Scientist: The target is a MoaD/ThiS family protein: MLVRVLLFAACRRAVENKDSIVVEVPAELDNDGREYCTVETLRKRLPEVLQKLAAHSAVAVNLEYAEAWQRVYSQDEVALIPPVSGG

The starting nanobody, numbered sequentially along its chain, is: DVQLQASGGGSVQAGGSLRLSCVASQNISRLYIMGWYRQVPGSQRERVALIYAHDGNYAGSVEGRFTISRDNAKNSIYLQMNNLKPEDSAVYYCRAWGGGSYWGQGTQVTVSS

The predicted pose of the binder on its target:
Amino acid sequence: MLVRVLLFAACRRAVENKDSIVVEVPAELDNDGREYCTVETLRKRLPEVLQKLAAHSAVAVNLEYAEAWQRVYSQDEVALIPPVSGG
Amino acid sequence: DVQLQASGGGSVQAGGSLRLSCVASQNISRLYIMGWYRQVPGSQRERVALIYAHDGNYAGSVEGRFTISRDNAKNSIYLQMNNLKPEDSAVYYCRAWGGGSYWGQGTQVTVSS
Repeated sequence: MLVRVLLFAACRRAVENKDSIVVEVPAELDNDGREYCTVETLRKRLPEVLQKLAAHSAVAVNLEYAEAWQRVYSQDEVALIPPVSGG
Repeated sequence: DVQLQASGGGSVQAGGSLRLSCVASQNISRLYIMGWYRQVPGSQRERVALIYAHDGNYAGSVEGRFTISRDNAKNSIYLQMNNLKPEDSAVYYCRAWGGGSYWGQGTQVTVSS
């Protein structure tokens, strides 16, 4: 499945100032047959250039902080949110 | 709770400009992400622009034409919309996030050809 990840600050600069990237992630099926992944699986599939920054960043799903086990569907907006004091 | 008041909508001819304002009821320094979404009847709200601190993030359809900015002293964000097109016509909603998610009331933007 494909997931769009919104980027800010240092994360954006790491990918040539692109506002987002698309990440290919292994999908699971929910009880209704819809594809999803977990936040944890999404983090593992981020491009290498983002891995160190992402380790210190929160993940938000539809602009709400998400736990590692939380489900992400293909239509969701996912964001990497760096620390507040950081750029 | 944070209350958001959007304003600055109106009618303009294609190629024109508008500036939207969104004022928060509380100090926005604690609102990590703020921004604008828009909606046409029968569609879902779509992201237009988000701002984290002073770093903007734009939908592809508005990049290069719209600029989001933040003024913490006025508890406000702004959306400068240039080179407006008929397809930019929508109700524009302010959104904020910081320990919770908050929506403002919409302001109508109408762009005539």

All structures and binding outcomes here are computed predictions, with nothing measured experimentally.

The first candidate changes S to D at binder position 101, where serine grazes target E64. Does binding rise?

Colleague: No, predicted binding falls, and the starting design remains the parent. No reliable pose emerges, but aspartate may repel the similarly charged E64.

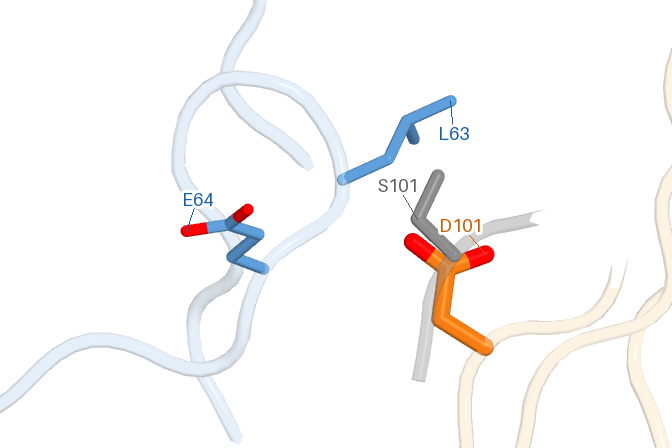
S to D at 101 near target L63 and E64, with the old side chain gray, the new orange and target residues blue. Throughout, dashed lines are the polar contacts of just the one model drawn; the text follows the consensus of the predictions, so the two can differ.

Scientist: Take Y to F at position 32, L to I at 50 and N to R at 57. Binder Y32 touches target V84, L50 touches target F8 and L63, and N57 hydrogen-bonds to the target backbone at L7 and D19. Which way does binding move?

Colleague: Downward, in the prediction, so the parent stays. The complex is too uncertain to inspect, and the three effects cannot be separated.

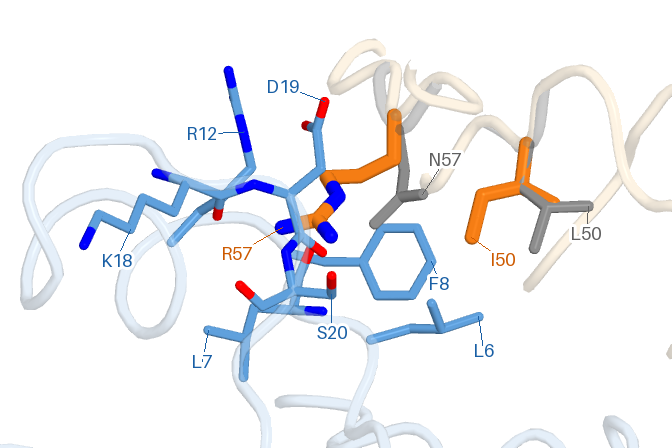
N to R at 57 and L to I at 50, overlaid on the parent's pose near target L7, F8 and D19.

Scientist: Consider R to N at position 30, Y to F at 52 and W to L at 97. R30 has no lasting contact. Y52 lies against target F8, I81 and P82, hydrogen-bonding to the backbone from P82 to V84. W97 contacts target L63 and Y65 and bonds to L63's backbone. Do these strengthen, weaken or preserve binding?

Colleague: They strengthen it greatly, by this estimate, and this becomes the parent. F52 nestles against target F8, A9, P82 and V84, and L97 against target L63, Y65 and I81. The backbones of binder G98 and G100 gain hydrogen bonds to target L63 and E64. Better nonpolar fit may outweigh the lost hydrogen bonds, though this candidate cannot apportion credit.

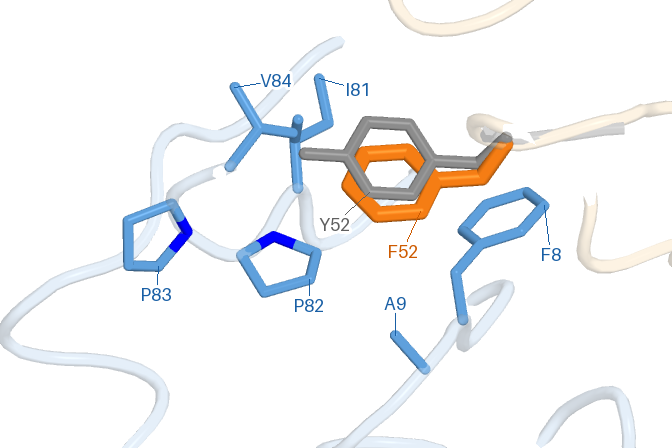
Y to F at 52, with target F8, A9, P82 and V84.

Scientist: Binder N57 rests on target F8 and D19 while bonding to the target backbone. Is N to K at position 57 neutral?

Colleague: No, it is predicted to be very detrimental, and is dropped. There is no dependable pose, but long, charged lysine probably cannot reproduce the short amide's backbone hydrogen bonds.

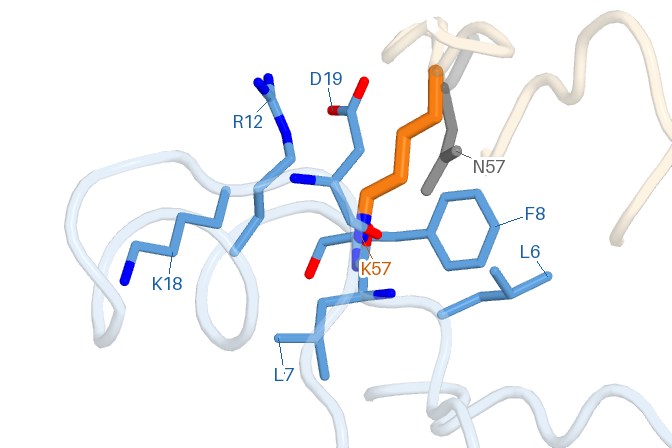
N to K at 57, overlaid on the parent's pose near target L7, F8 and D19.

Scientist: What about N to Y at position 57 with L to V at 97? They replace that same amide and the leucine touching target L63, Y65 and I81. Does affinity go up or down?

Colleague: Far down, as modelled, so neither is kept. With no trustworthy pose, I can only suspect lost hydrogen bonds at 57 and insufficient reach at 97.

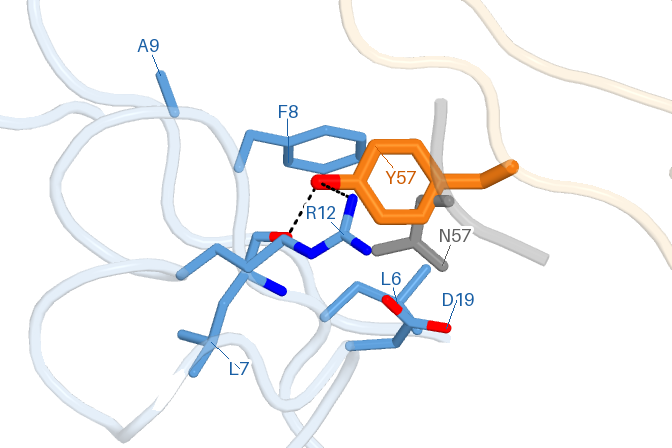
N to Y at 57, with target L7, F8 and D19.

Scientist: Next come Y to L at position 32, F to S at 52 and R to F at 95. Y32 touches target V84, F52 covers target F8, A9, P82 and V84, and R95 brushes target L63 and E64. What is the net effect?

Colleague: A large predicted loss, and the parent stands. L32 reaches target Y65, I81 and V84, and F95 meets target L63, but S52 retains only target F8. Small, polar serine plausibly leaves the hydrophobic patch underfilled, although the other mutations may contribute.

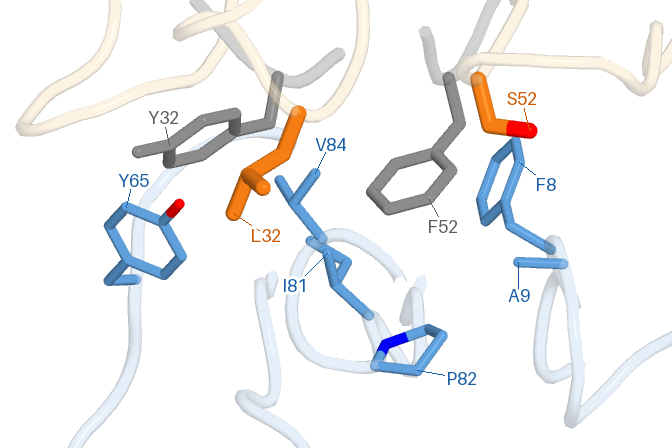
Y to L at 32 and F to S at 52, with target F8, Y65, I81 and V84.

Scientist: Does binding rise with F to I at position 52 and Y to K at 58? F52 covers that patch, while Y58's backbone hydrogen-bonds to target D19.

Colleague: No, computed binding falls steeply, and both are discarded. No convincing pose is available to explain it, though a need for a broad ring at 52 would fit.

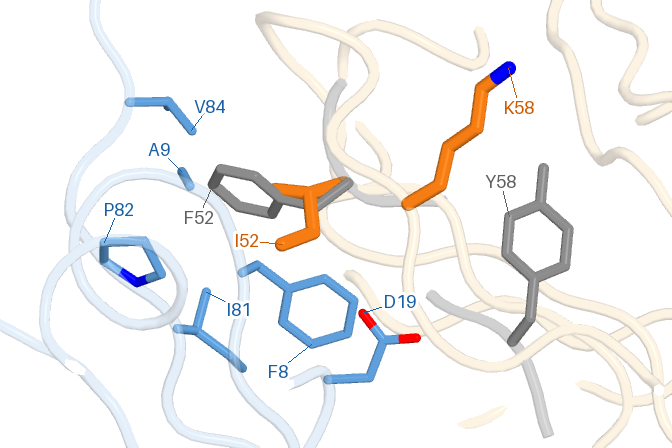
F to I at 52 and Y to K at 58, overlaid on the parent's pose near target F8, D19 and P82.

Scientist: In CDR3, take R to K at position 95, L to A at 97 and G to A at 99. R95 and G99 skim target E64, while L97 contacts target L63, Y65 and I81. In which direction does binding change?

Colleague: It is expected to deteriorate, so the parent remains. K95 meets target L63 and A99 makes no steady contact. A97 loses target I81, and the backbone bonds from binder G98 and G100 disappear. Reduced packing or an altered loop shape could be responsible.

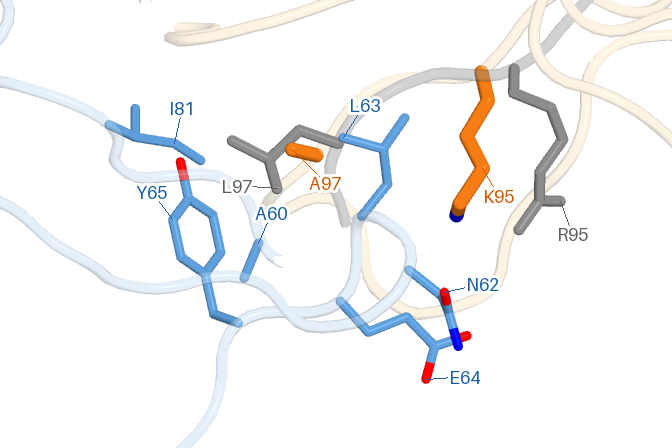
L to A at 97 and R to K at 95, with target L63, Y65 and I81.

Scientist: What is your estimate for A to E at position 53 with D to E at 55? A53 has no stable contact, and D55 bonds to target A9's backbone and forms a salt bridge with target R12.

Colleague: Predicted binding strengthens, and both are carried forward. E53 now leans on target V84, while E55 keeps both of aspartate's interactions. The added contact or the longer acid's reach may help, but neither is isolated.

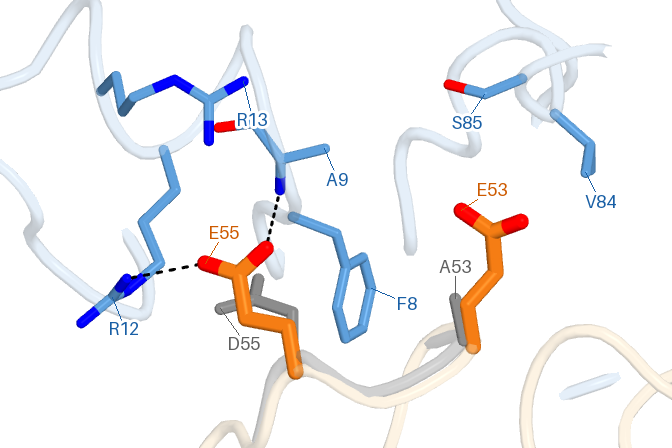
A to E at 53 and D to E at 55, with target A9, R12 and V84.

Scientist: Binder I33 contacts target F8 and I81, and E55 holds target A9 and R12. Is I to F at position 33, with E back to D at 55, neutral?

Colleague: No, the pair is detrimental in the prediction and is not retained. F33 adds target L63 and A79, and D55 keeps the same partners, but binder L50 loses target L63. The ring may crowd its neighbors, or the shorter acid may fit less comfortably.

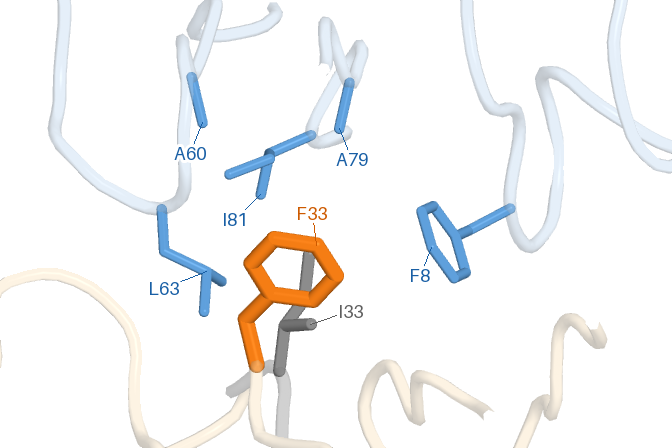
I to F at 33, with target F8, L63, A79 and I81.

Scientist: Does L back to W at position 97, on its own, push affinity up or down? The leucine sits against target L63, Y65 and I81.

Colleague: Sharply down, as computed, so leucine stays. Tryptophan keeps those partners and adds a hydrogen bond to L63's backbone, yet binder Y37 loses target L63 and binder E53 loses target V84. Its bulk may shift the surrounding interface. This suggests leucine contributed to the earlier combined gain.

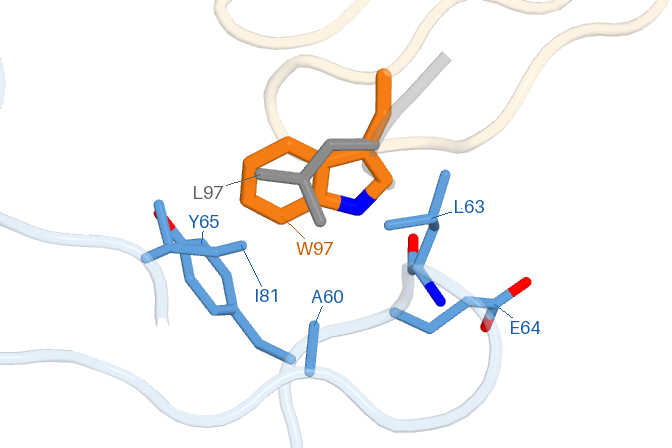
L to W at 97, with target L63, Y65 and I81.

Scientist: Now take L to I at position 50, N to F at 57 and G to A at 100. L50 spans target F8 and L63, N57 bonds to target L7 and D19, and G100's backbone bonds to target E64. What is the overall effect?

Colleague: A heavy loss in modelled binding, leaving the parent unchanged. I50 keeps only target F8, and A100 has no lasting contact. F57 touches target F8 and R12 without asparagine's hydrogen bonds, and those from binder E55 to target A9 and binder Y58 to target D19 also vanish. CDR2 seems to lose its polar anchoring.

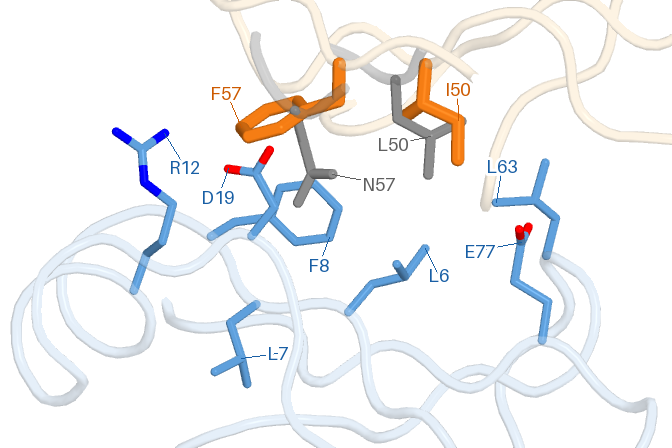
N to F at 57 and L to I at 50, with target F8, R12, D19 and L63.

Scientist: Does binding rise after I to V at position 33 and E to P at 53? I33 rests on target F8 and I81, and E53 on target V84.

Colleague: No, it is predicted to fall a long way, and neither is kept. V33 contacts target L63 instead, P53 has no steady partner, and binder E55 loses its salt bridge to target R12. Proline may distort CDR2, or valine may be too short.

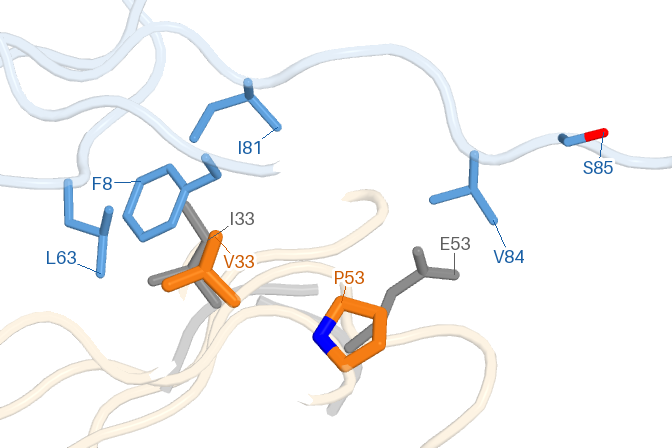
I to V at 33 and E to P at 53, with target F8, L63, I81 and V84.

Scientist: Which way does binding go with L to F at position 97, again replacing the leucine on target L63, Y65 and I81?

Colleague: Downward, by prediction, so leucine remains. F97 adds target E64, but binder Y37's packing and G98's backbone bond with target L63 are lost. As with tryptophan, an aromatic ring appears too bulky here.

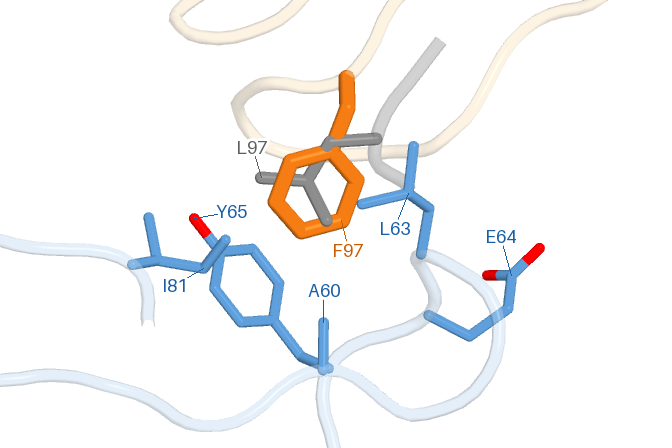
L to F at 97, with target L63, E64, Y65 and I81.

Scientist: Binder Y32 lies against target V84. Does Y to V at position 32 strengthen, weaken or preserve binding?

Colleague: It strengthens predicted binding, giving a new parent. V32 only grazes target Y65, I81 and V84. Binder I33 gains target L63, and binder E53 and R95 bond to the target backbone at S85 and N62, while other contacts go, including binder L97's with target I81. A smaller residue may let the loops resettle, but the contacts give no clear explanation.

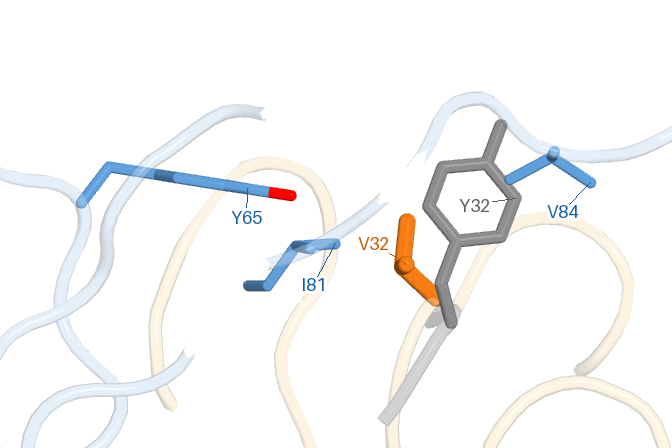
Y to V at 32, with target Y65, I81 and V84.

Scientist: Consider L to D at position 50, N to V at 57 and Y to M at 58. L50 covers target F8 and L63, while N57 and Y58 both hydrogen-bond to target D19. Is the combination neutral?

Colleague: No, it is computed to be severely detrimental and is set aside. The pose is unresolved, but burying a charge against nonpolar residues and removing the amide could each be costly.

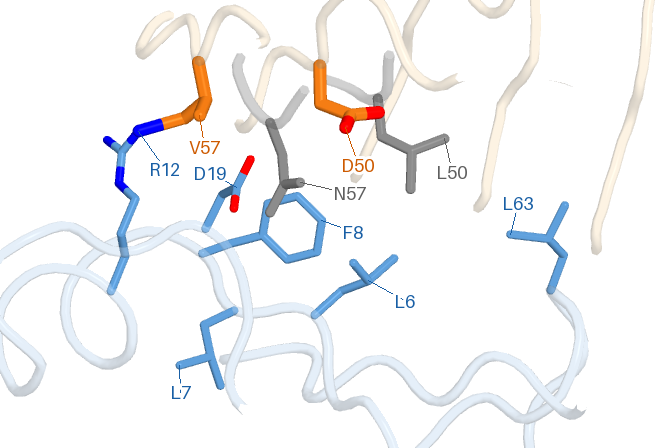
N to V at 57 and L to D at 50, with target L7, F8, D19 and L63.

Scientist: Binder Y58 bonds to target D19 through its own backbone. Does Y to R at position 58 move affinity up or down?

Colleague: Down, in the prediction, so tyrosine stays. R58 preserves that bond, and binder E63 no longer sits near the like charge of target D19. The contacts do not explain the decline.

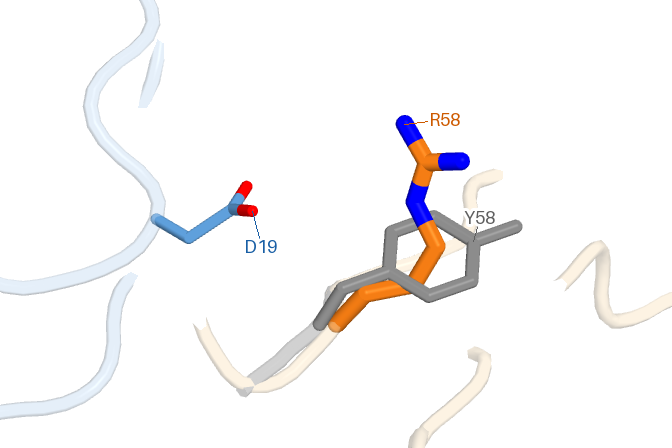
Y to R at 58, with target D19.

Scientist: Which design comes out best overall?

Colleague: The one carrying R to N at 30, Y to V at 32, Y to F at 52, A to E at 53, D to E at 55 and W to L at 97. Its interface is confidently modelled, and its predicted binding is far better than the starting design's: DVQLQASGGGSVQAGGSLRLSCVASQNISNLVIMGWYRQVPGSQRERVALIFEHEGNYAGSVEGRFTISRDNAKNSIYLQMNNLKPEDSAVYYCRALGGGSYWGQGTQVTVSS

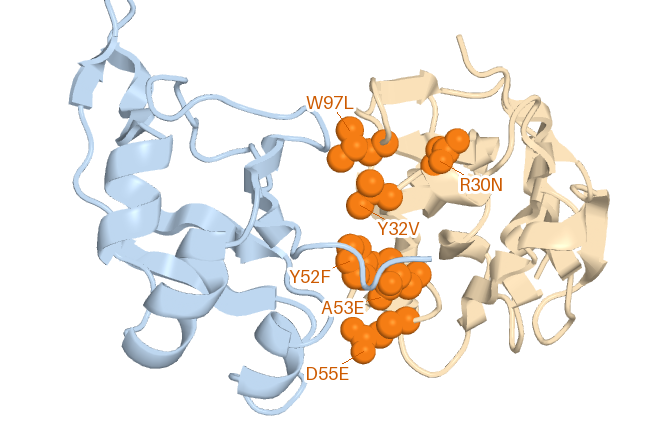
The final complex, with the target pale blue, the binder pale orange and side chains that differ from the start as orange spheres.

Scientist: What does this target want from a binder?

Colleague: The predictions favor well-sized nonpolar side chains over its hydrophobic surface. Binder F52 covers target F8, A9, P82 and V84, binder I33 and L50 span target F8 and L63, and binder L97 meets target L63 and Y65. At 97, leucine beats both aromatic rings tried, and at 32, valine beats tyrosine.

Around that core, they favor asparagine at 57 for bonding to the target backbone, since every candidate replacing it fares worse. Glutamates at 53 and 55 are favored as a pair, reaching target S85 and, in the final complex, R13 rather than R12. Binder R47 and R95 form salt bridges with target E77 and E64, though neither is varied alone.

They argue against aspartate at 101 and arginine at 58. More tentatively, because those mutations come in combinations, they argue against losing the ring at 52, charge at 50, proline at 53 and resizing 33. An added contact is no guarantee of better predicted binding, especially when neighboring contacts are lost.